The target is a DJ-1/PfpI domain-containing protein.

Target sequence: MKAVILTYSGFQDHELVYPYYRLLGAGFSVDIVADKKDELGRIYGIFGLNMPCHIVLSDFVKDQAKFLSEYDLLVLPGGVKSLEKLRQNKDVLNFISQWNGLGKCISSTCHGAQLLISAKIVKGRRISGYYSLKDDIENAGAEYVNEPFVIDGNVITSPHYDHMGPWMEKTLEVHRMTSVMQSSEKPSM

Starting minibinder: QELSIMERYEKGFREVFGFVPDEDDPEYAEIRAELDRLEAEGADKEAMRKALRRLINYVLRKLNQ

Predicted complex (target, then binder):
Amino acid sequence: MKAVILTYSGFQDHELVYPYYRLLGAGFSVDIVADKKDELGRIYGIFGLNMPCHIVLSDFVKDQAKFLSEYDLLVLPGGVKSLEKLRQNKDVLNFISQWNGLGKCISSTCHGAQLLISAKIVKGRRISGYYSLKDDIENAGAEYVNEPFVIDGNVITSPHYDHMGPWMEKTLEVHRMTSVMQSSEKPSM
Amino acid sequence: QELSIMERYEKGFREVFGFVPDEDDPEYAEIRAELDRLEAEGADKEAMRKALRRLINYVLRKLNQ
Repeated sequence: MKAVILTYSGFQDHELVYPYYRLLGAGFSVDIVADKKDELGRIYGIFGLNMPCHIVLSDFVKDQAKFLSEYDLLVLPGGVKSLEKLRQNKDVLNFISQWNGLGKCISSTCHGAQLLISAKIVKGRRISGYYSLKDDIENAGAEYVNEPFVIDGNVITSPHYDHMGPWMEKTLEVHRMTSVMQSSEKPSM
Repeated sequence: QELSIMERYEKGFREVFGFVPDEDDPEYAEIRAELDRLEAEGADKEAMRKALRRLINYVLRKLNQ
């Protein structure tokens, strides 16, 4: 089980820290992709928490096929400032669109929904995101739902880190479902 | 002797989740018939993805009851 987390400097500290360690505890290997890292391999949240940056965006975009094939969970933490920068990266948006086209699990919280909107994968779905994104989500052709977690196929969304417990537990359930679907789509061994 | 795509999904749901659908549930019957039809037609990936989303939502809803 391999997870990739896409984020940017100035991330929302709760929303990176919790999924990272919760997924490690569930037996995932987890790679954090971010814009840059310091000389100690760290990236910093808006409240100053340091986290490892395993892969810088410039390297990530050079080898997206590896991430599409070897990883089975995509996590999109929030952070207003960070997501405003990240959503402008065409290669990141194209990756998310291709990932969704494979039916692999996407888990997003808070302003992470901005990436889903920009990748054009929300039309016709029921999704959550930070409360201020309601109009943006609806104008993108989705139904905004304000609940602790919202599941729509391979996509699970949540509005705020107050719900990060239920959000991550249901992320694990959706990931198990999408893994079954992926294995079942292959001819019998 | 190949299983249909629905038979493969049902095997996976049973093995991983212990989920066995109620075959008399009209909602499930519709989902199964649609996926069987789309497979027989060789439907494109977008049509299959939309139908699979409905199946996933159904199964997860039942598991959370």

All structures and outcomes here are computed rather than measured, with each effect judged by comparing predicted interfaces.

The first binder mutant, F17Y with L55F and L60Q, is inferior to the start by the score. In helix 1, Y17 keeps the old contacts with target R176 and M177. In helix 3, F55 rests more fully on target M181, but Q60 trades target E173 for I151, and binder N64 loses its hydrogen bond to target K170. Polar glutamine may be a poor neighbour for M177.

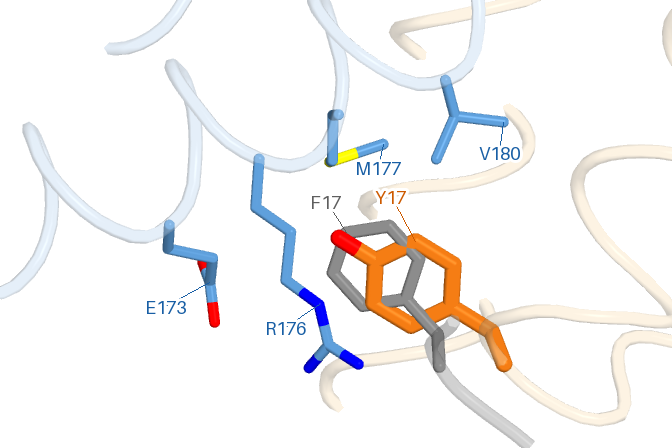
F17Y beside target R176 and M177, with the old side chain gray, the new one orange and target residues blue. The close-ups each come from a single predicted structure, whose polar contacts are dashed; a bond that most other predictions lack is treated as absent in the text.

F13Y with R49I is predicted to weaken binding greatly. Binder F13 lies against target M177, V180 and M181, while R49, in helix 3, touches target G101. The mutant cannot be placed reliably, so the cost of burying a hydroxyl in that nonpolar patch is only a possible explanation.

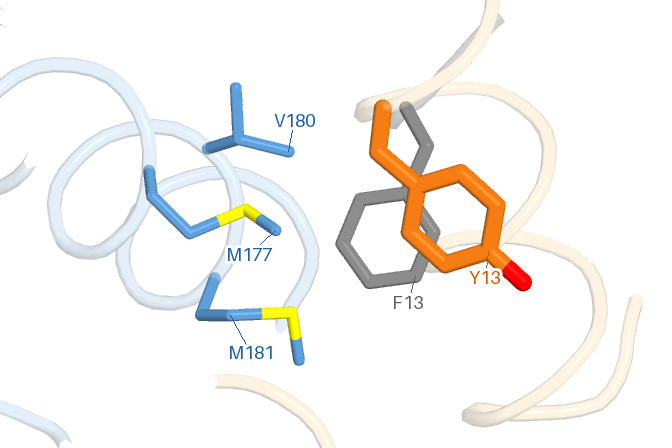
F13Y with target M177, V180 and M181.

With I5L, Y9F and V16E, all in helix 1, predicted affinity rises, and these mutations are carried forward. Without its hydroxyl, residue 9 gives up a hydrogen bond to target E185 and settles against M177, V180 and M181. Binder E16 still touches target V180 and adds a salt bridge to R176. Target E185 now meets binder L5 and pairs with binder R49. Both nonpolar packing and charge pairing plausibly contribute.

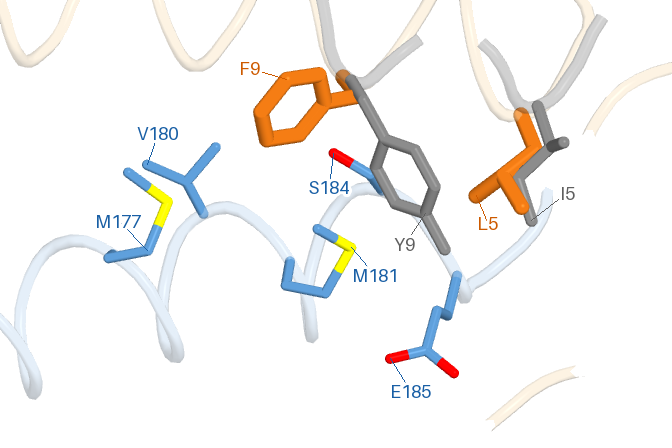
Y9F and I5L with target M177, V180, M181 and E185.

The mutant F9Y, E16D, N57H is far inferior by the score to the best design so far. No dependable bound structure emerges. The hydroxyl returns to a nonpolar site, shorter aspartate may struggle to reach target R176, and histidine in helix 3 may not reproduce asparagine's hydrogen bonds to target D152 and G153.

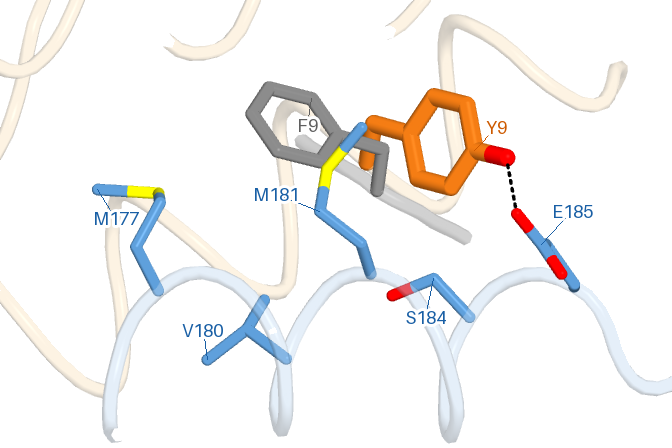
F9Y with target M177, V180, M181 and S184.

Predicted affinity falls sharply with G12V and R53Q. In helix 1, V12 presses on target V180, which glycine only grazed, while binder E16 loses that contact, suggesting crowding. In helix 3, Q53 exchanges arginine's salt bridge to target D152 for a hydrogen bond to target N154. Either mutation could be responsible.

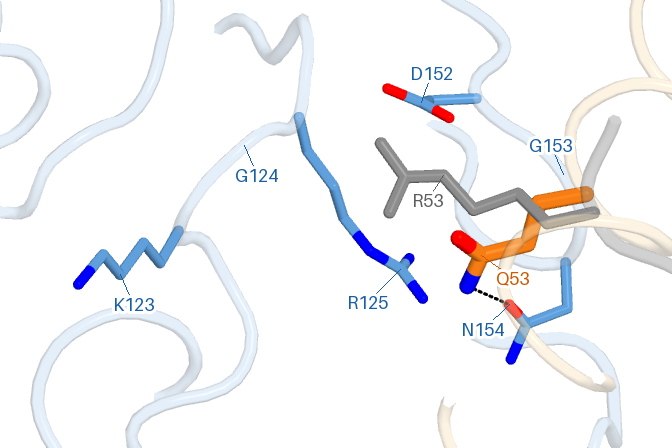
R53Q with target R125, D152, G153 and N154.

Together, R8Q, F13Y and L60W are predicted to weaken binding substantially. Q8, in helix 1, loses arginine's hydrogen bond to the backbone of target S184. Y13 and W60 touch more of the target, yet binder R49 loses its links to target L102 and E185, and binder N64 its bond to target K170. The larger rings may displace their neighbours.

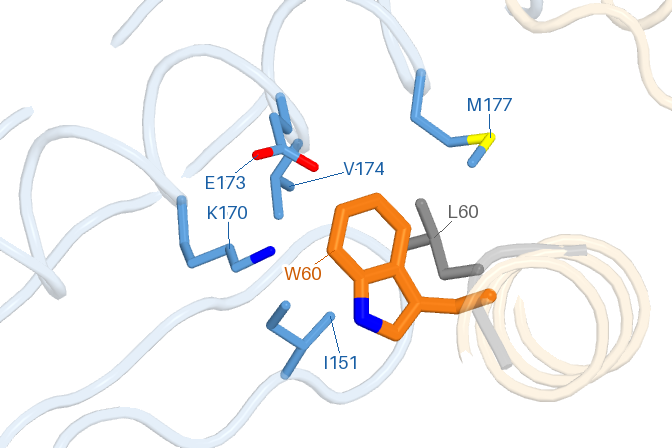
L60W with target I151, E173, V174 and M177.

L35I with R53N is superior by the score and becomes the best design so far. Position 35, in helix 2, has no lasting target contact before or after. N53 stays against target G153 and gives up the D152 salt bridge, but also removes a positive charge near target R125; binder L60 gains target I151. Relief of repulsion may help, although R53Q removed that charge too, so side-chain length or the accompanying mutations presumably matter.

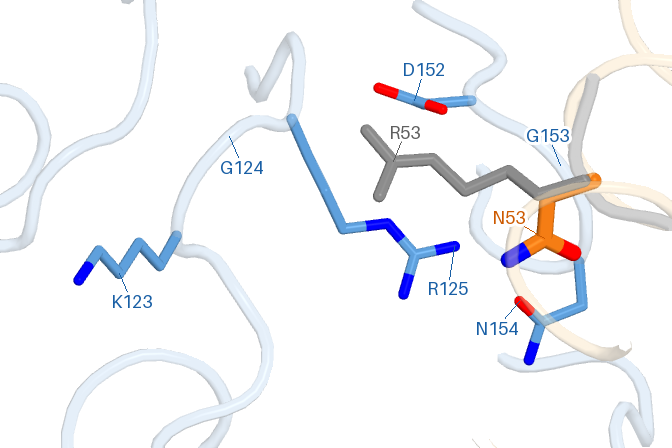
R53N with target R125, D152 and G153.

For E2L with N57A, predicted affinity falls steeply. Binder L2, in a loop previously clear of the target, only brushes target S188 and M189. A57 loses the hydrogen bonds to target D152 and the G153 backbone, a likely cost. Binder F9 also slips from target M177 and V180 toward S184 and E185.

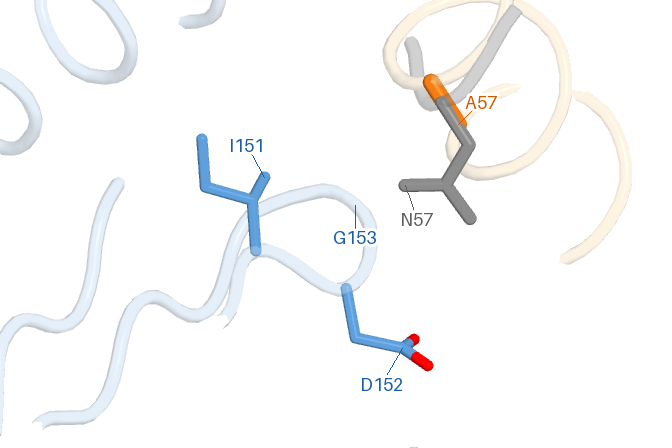
N57A with target I151, D152 and G153.

F17L, R49K, L52S and L63K give a mutant that is inferior by the score. L17 leaves target M177. In helix 3, K49 lacks arginine's hydrogen bonds to the target backbone and its salt bridge to E185, and sits near the like-charged target R125. Small S52 scarcely reaches target M181, and K63 loses a marginal contact. Thinner cover over both methionines may contribute.

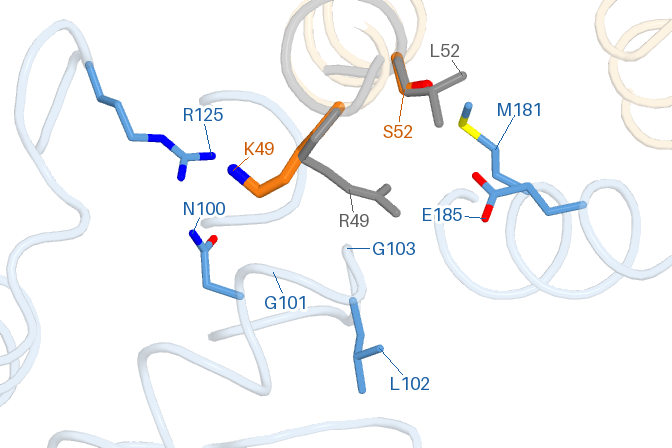
R49K and L52S with target G101, R125, M181 and E185.

Combining E16L and N57Q is predicted to weaken binding severely, and leaves the bound arrangement uncertain. Leucine cannot form the salt bridge to target R176, while glutamine's extra carbon may misalign the amide that bonded to target D152 and G153.

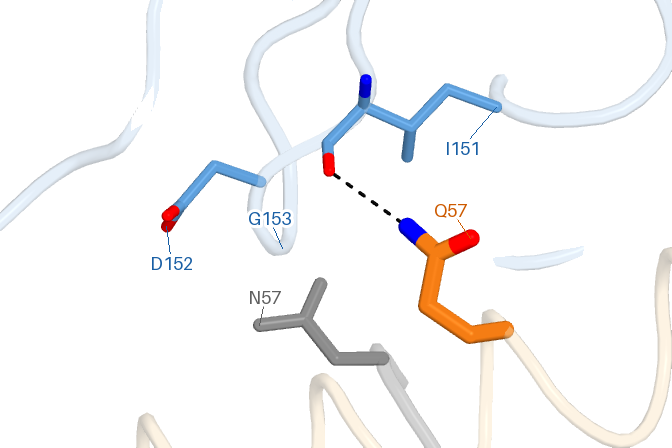
N57Q with target I151, D152 and G153.

With R8E, F17K, I56T and L60F, the score is far inferior. There is no trustworthy complex to inspect, but binder F17, I56 and L60 all previously lay against target M177. Bringing charged lysine and polar threonine to this greasy surface is probably costly.

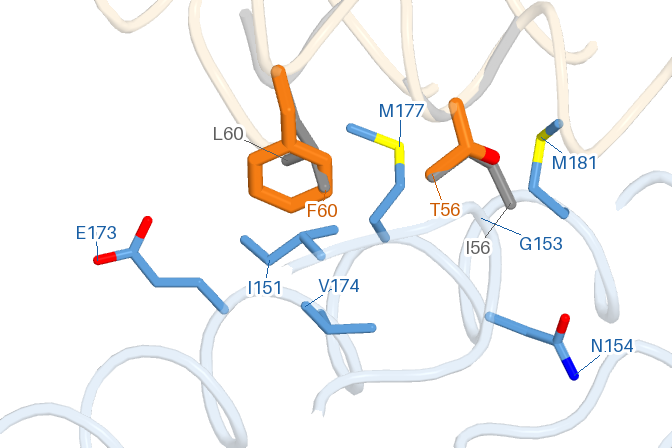
L60F and I56T with target I151, G153, M177 and M181.

Predicted affinity falls with L55V and L60K. V55 still touches target M181. K60 gains a salt bridge to target E173 but leaves M177, while binder I56 loses target M181 and binder N57 its hydrogen bond to target D152. The new charge pair apparently does not repay these losses.

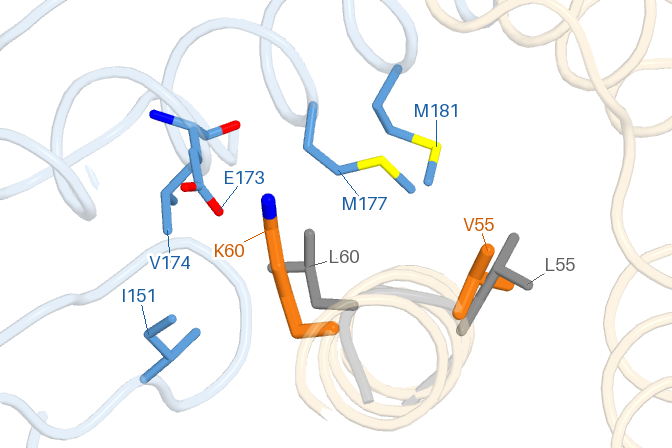
L60K and L55V with target E173, M177 and M181.

The combination F9K, E16G, R49K and L52K is predicted to weaken binding greatly. Its placement is unresolved, so the explanation rests on the old contacts. Lysine replaces a ring lying on target M177, V180 and M181, and glycine removes the charge paired with target R176 and may loosen helix 1.

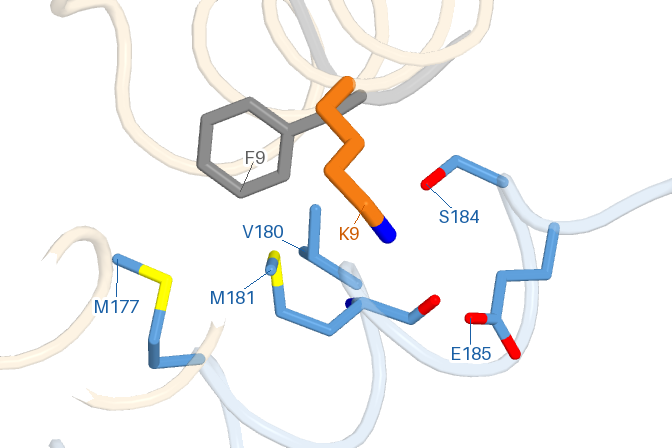
F9K with target M177, V180 and M181.

E2H, F17K, L52F and L55Q make predicted affinity fall sharply, again without a reliable complex. Position 2 had no stable contact, but binder F17 covered target M177, and binder L52 and L55 covered target M181. Added polarity at 17 and 55, or bulk at 52, could spoil that fit.

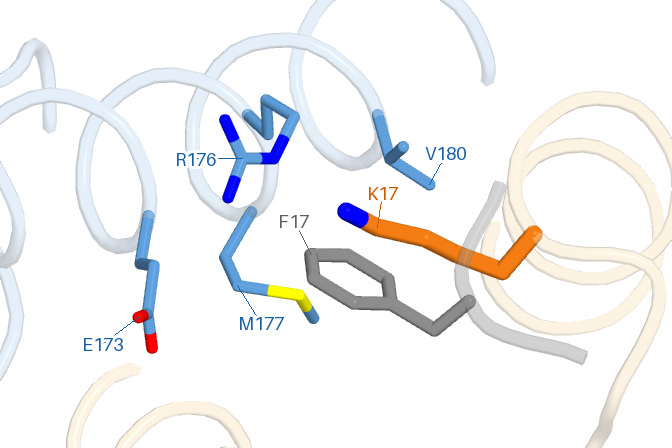
F17K with target R176, M177 and V180.

F13V, R32K, R49L and L52K are predicted to strengthen binding, and all are kept. V13 retains target M177, and position 32 in helix 2 stays off the interface. L49 rests on target G101, giving up arginine's hydrogen bonds and its salt bridge to target E185. K52 takes over that bridge while still lying against target M181, as lysine's long hydrocarbon stem allows. Binder N53 gains hydrogen bonds to target N154. L52K also appeared in a far inferior mutant, a reminder that a group's outcome does not judge each member.

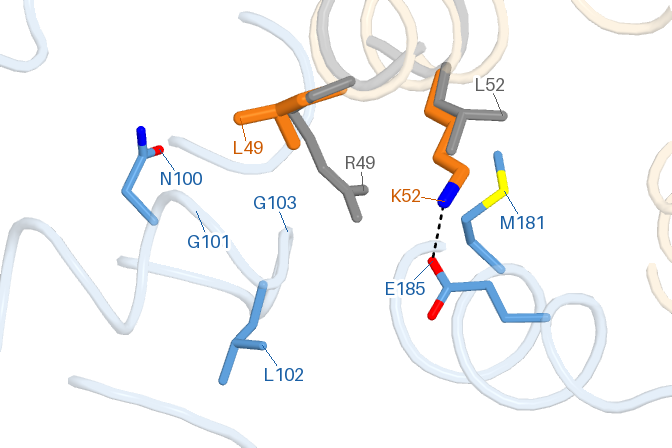
R49L and L52K with target G101, M181 and E185.

The mutant E2R, E16Q, I56N, L60K is far inferior by the score and has no credible bound position. Position 2 only skimmed the target. Neutral Q16 cannot keep the salt bridge to target R176, and N56 and K60 put polar groups where nonpolar side chains covered target M177, both plausible penalties.

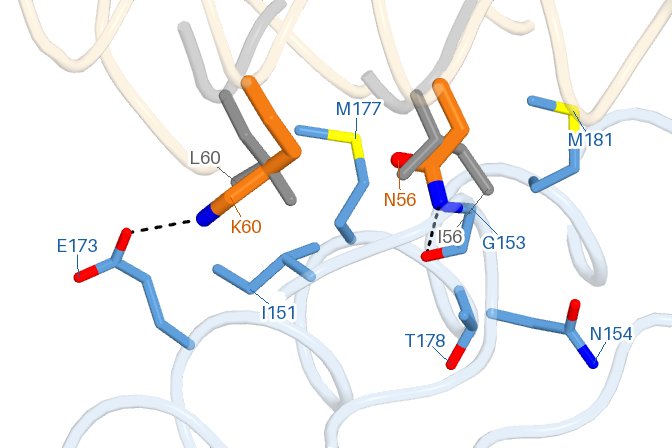
I56N and L60K with target G153, E173, M177 and M181.

The best design overall carries I5L, Y9F, F13V, V16E, R32K, L35I, R49L, L52K and R53N. It is far superior to the start by the score, and its interface is predicted with confidence.

Final sequence: QELSLMERFEKGVREEFGFVPDEDDPEYAEIKAEIDRLEAEGADKEAMLKAKNRLINYVLRKLNQ

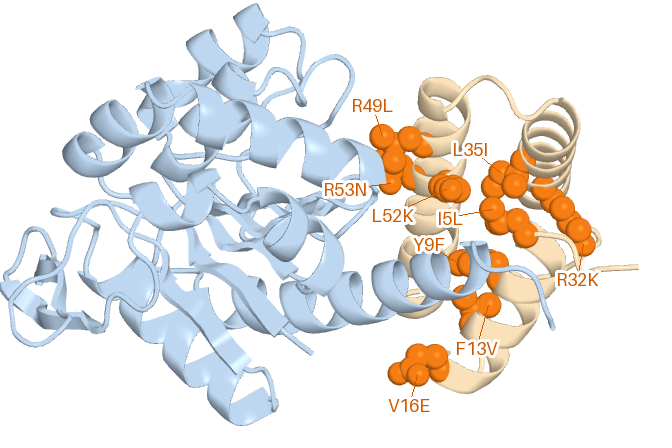
The final complex, with the target pale blue, the binder pale orange and side chains that differ from the start as orange spheres.

The predictions favor a nonpolar binder face over target M177, V180 and M181, built from F9, V13 and F17 in helix 1 and L55, I56, V59 and L60 in helix 3. At its rim they favor charges that pair while preserving packing: binder E16 with target R176, and binder K52 with target E185. Short amides at binder 53 and 57 suit the target's D152 to N154 stretch, while binder R8 bonds to the target backbone at S184 and K186, and binder N64 to target K170 and E173.

Because the mutations came in groups, the cautions are inferences: avoid tyrosine at binder 9 or 13, polar or charged side chains at 9, 17, 55, 56 or 60, large rings at 60, and replacing E16 or N57.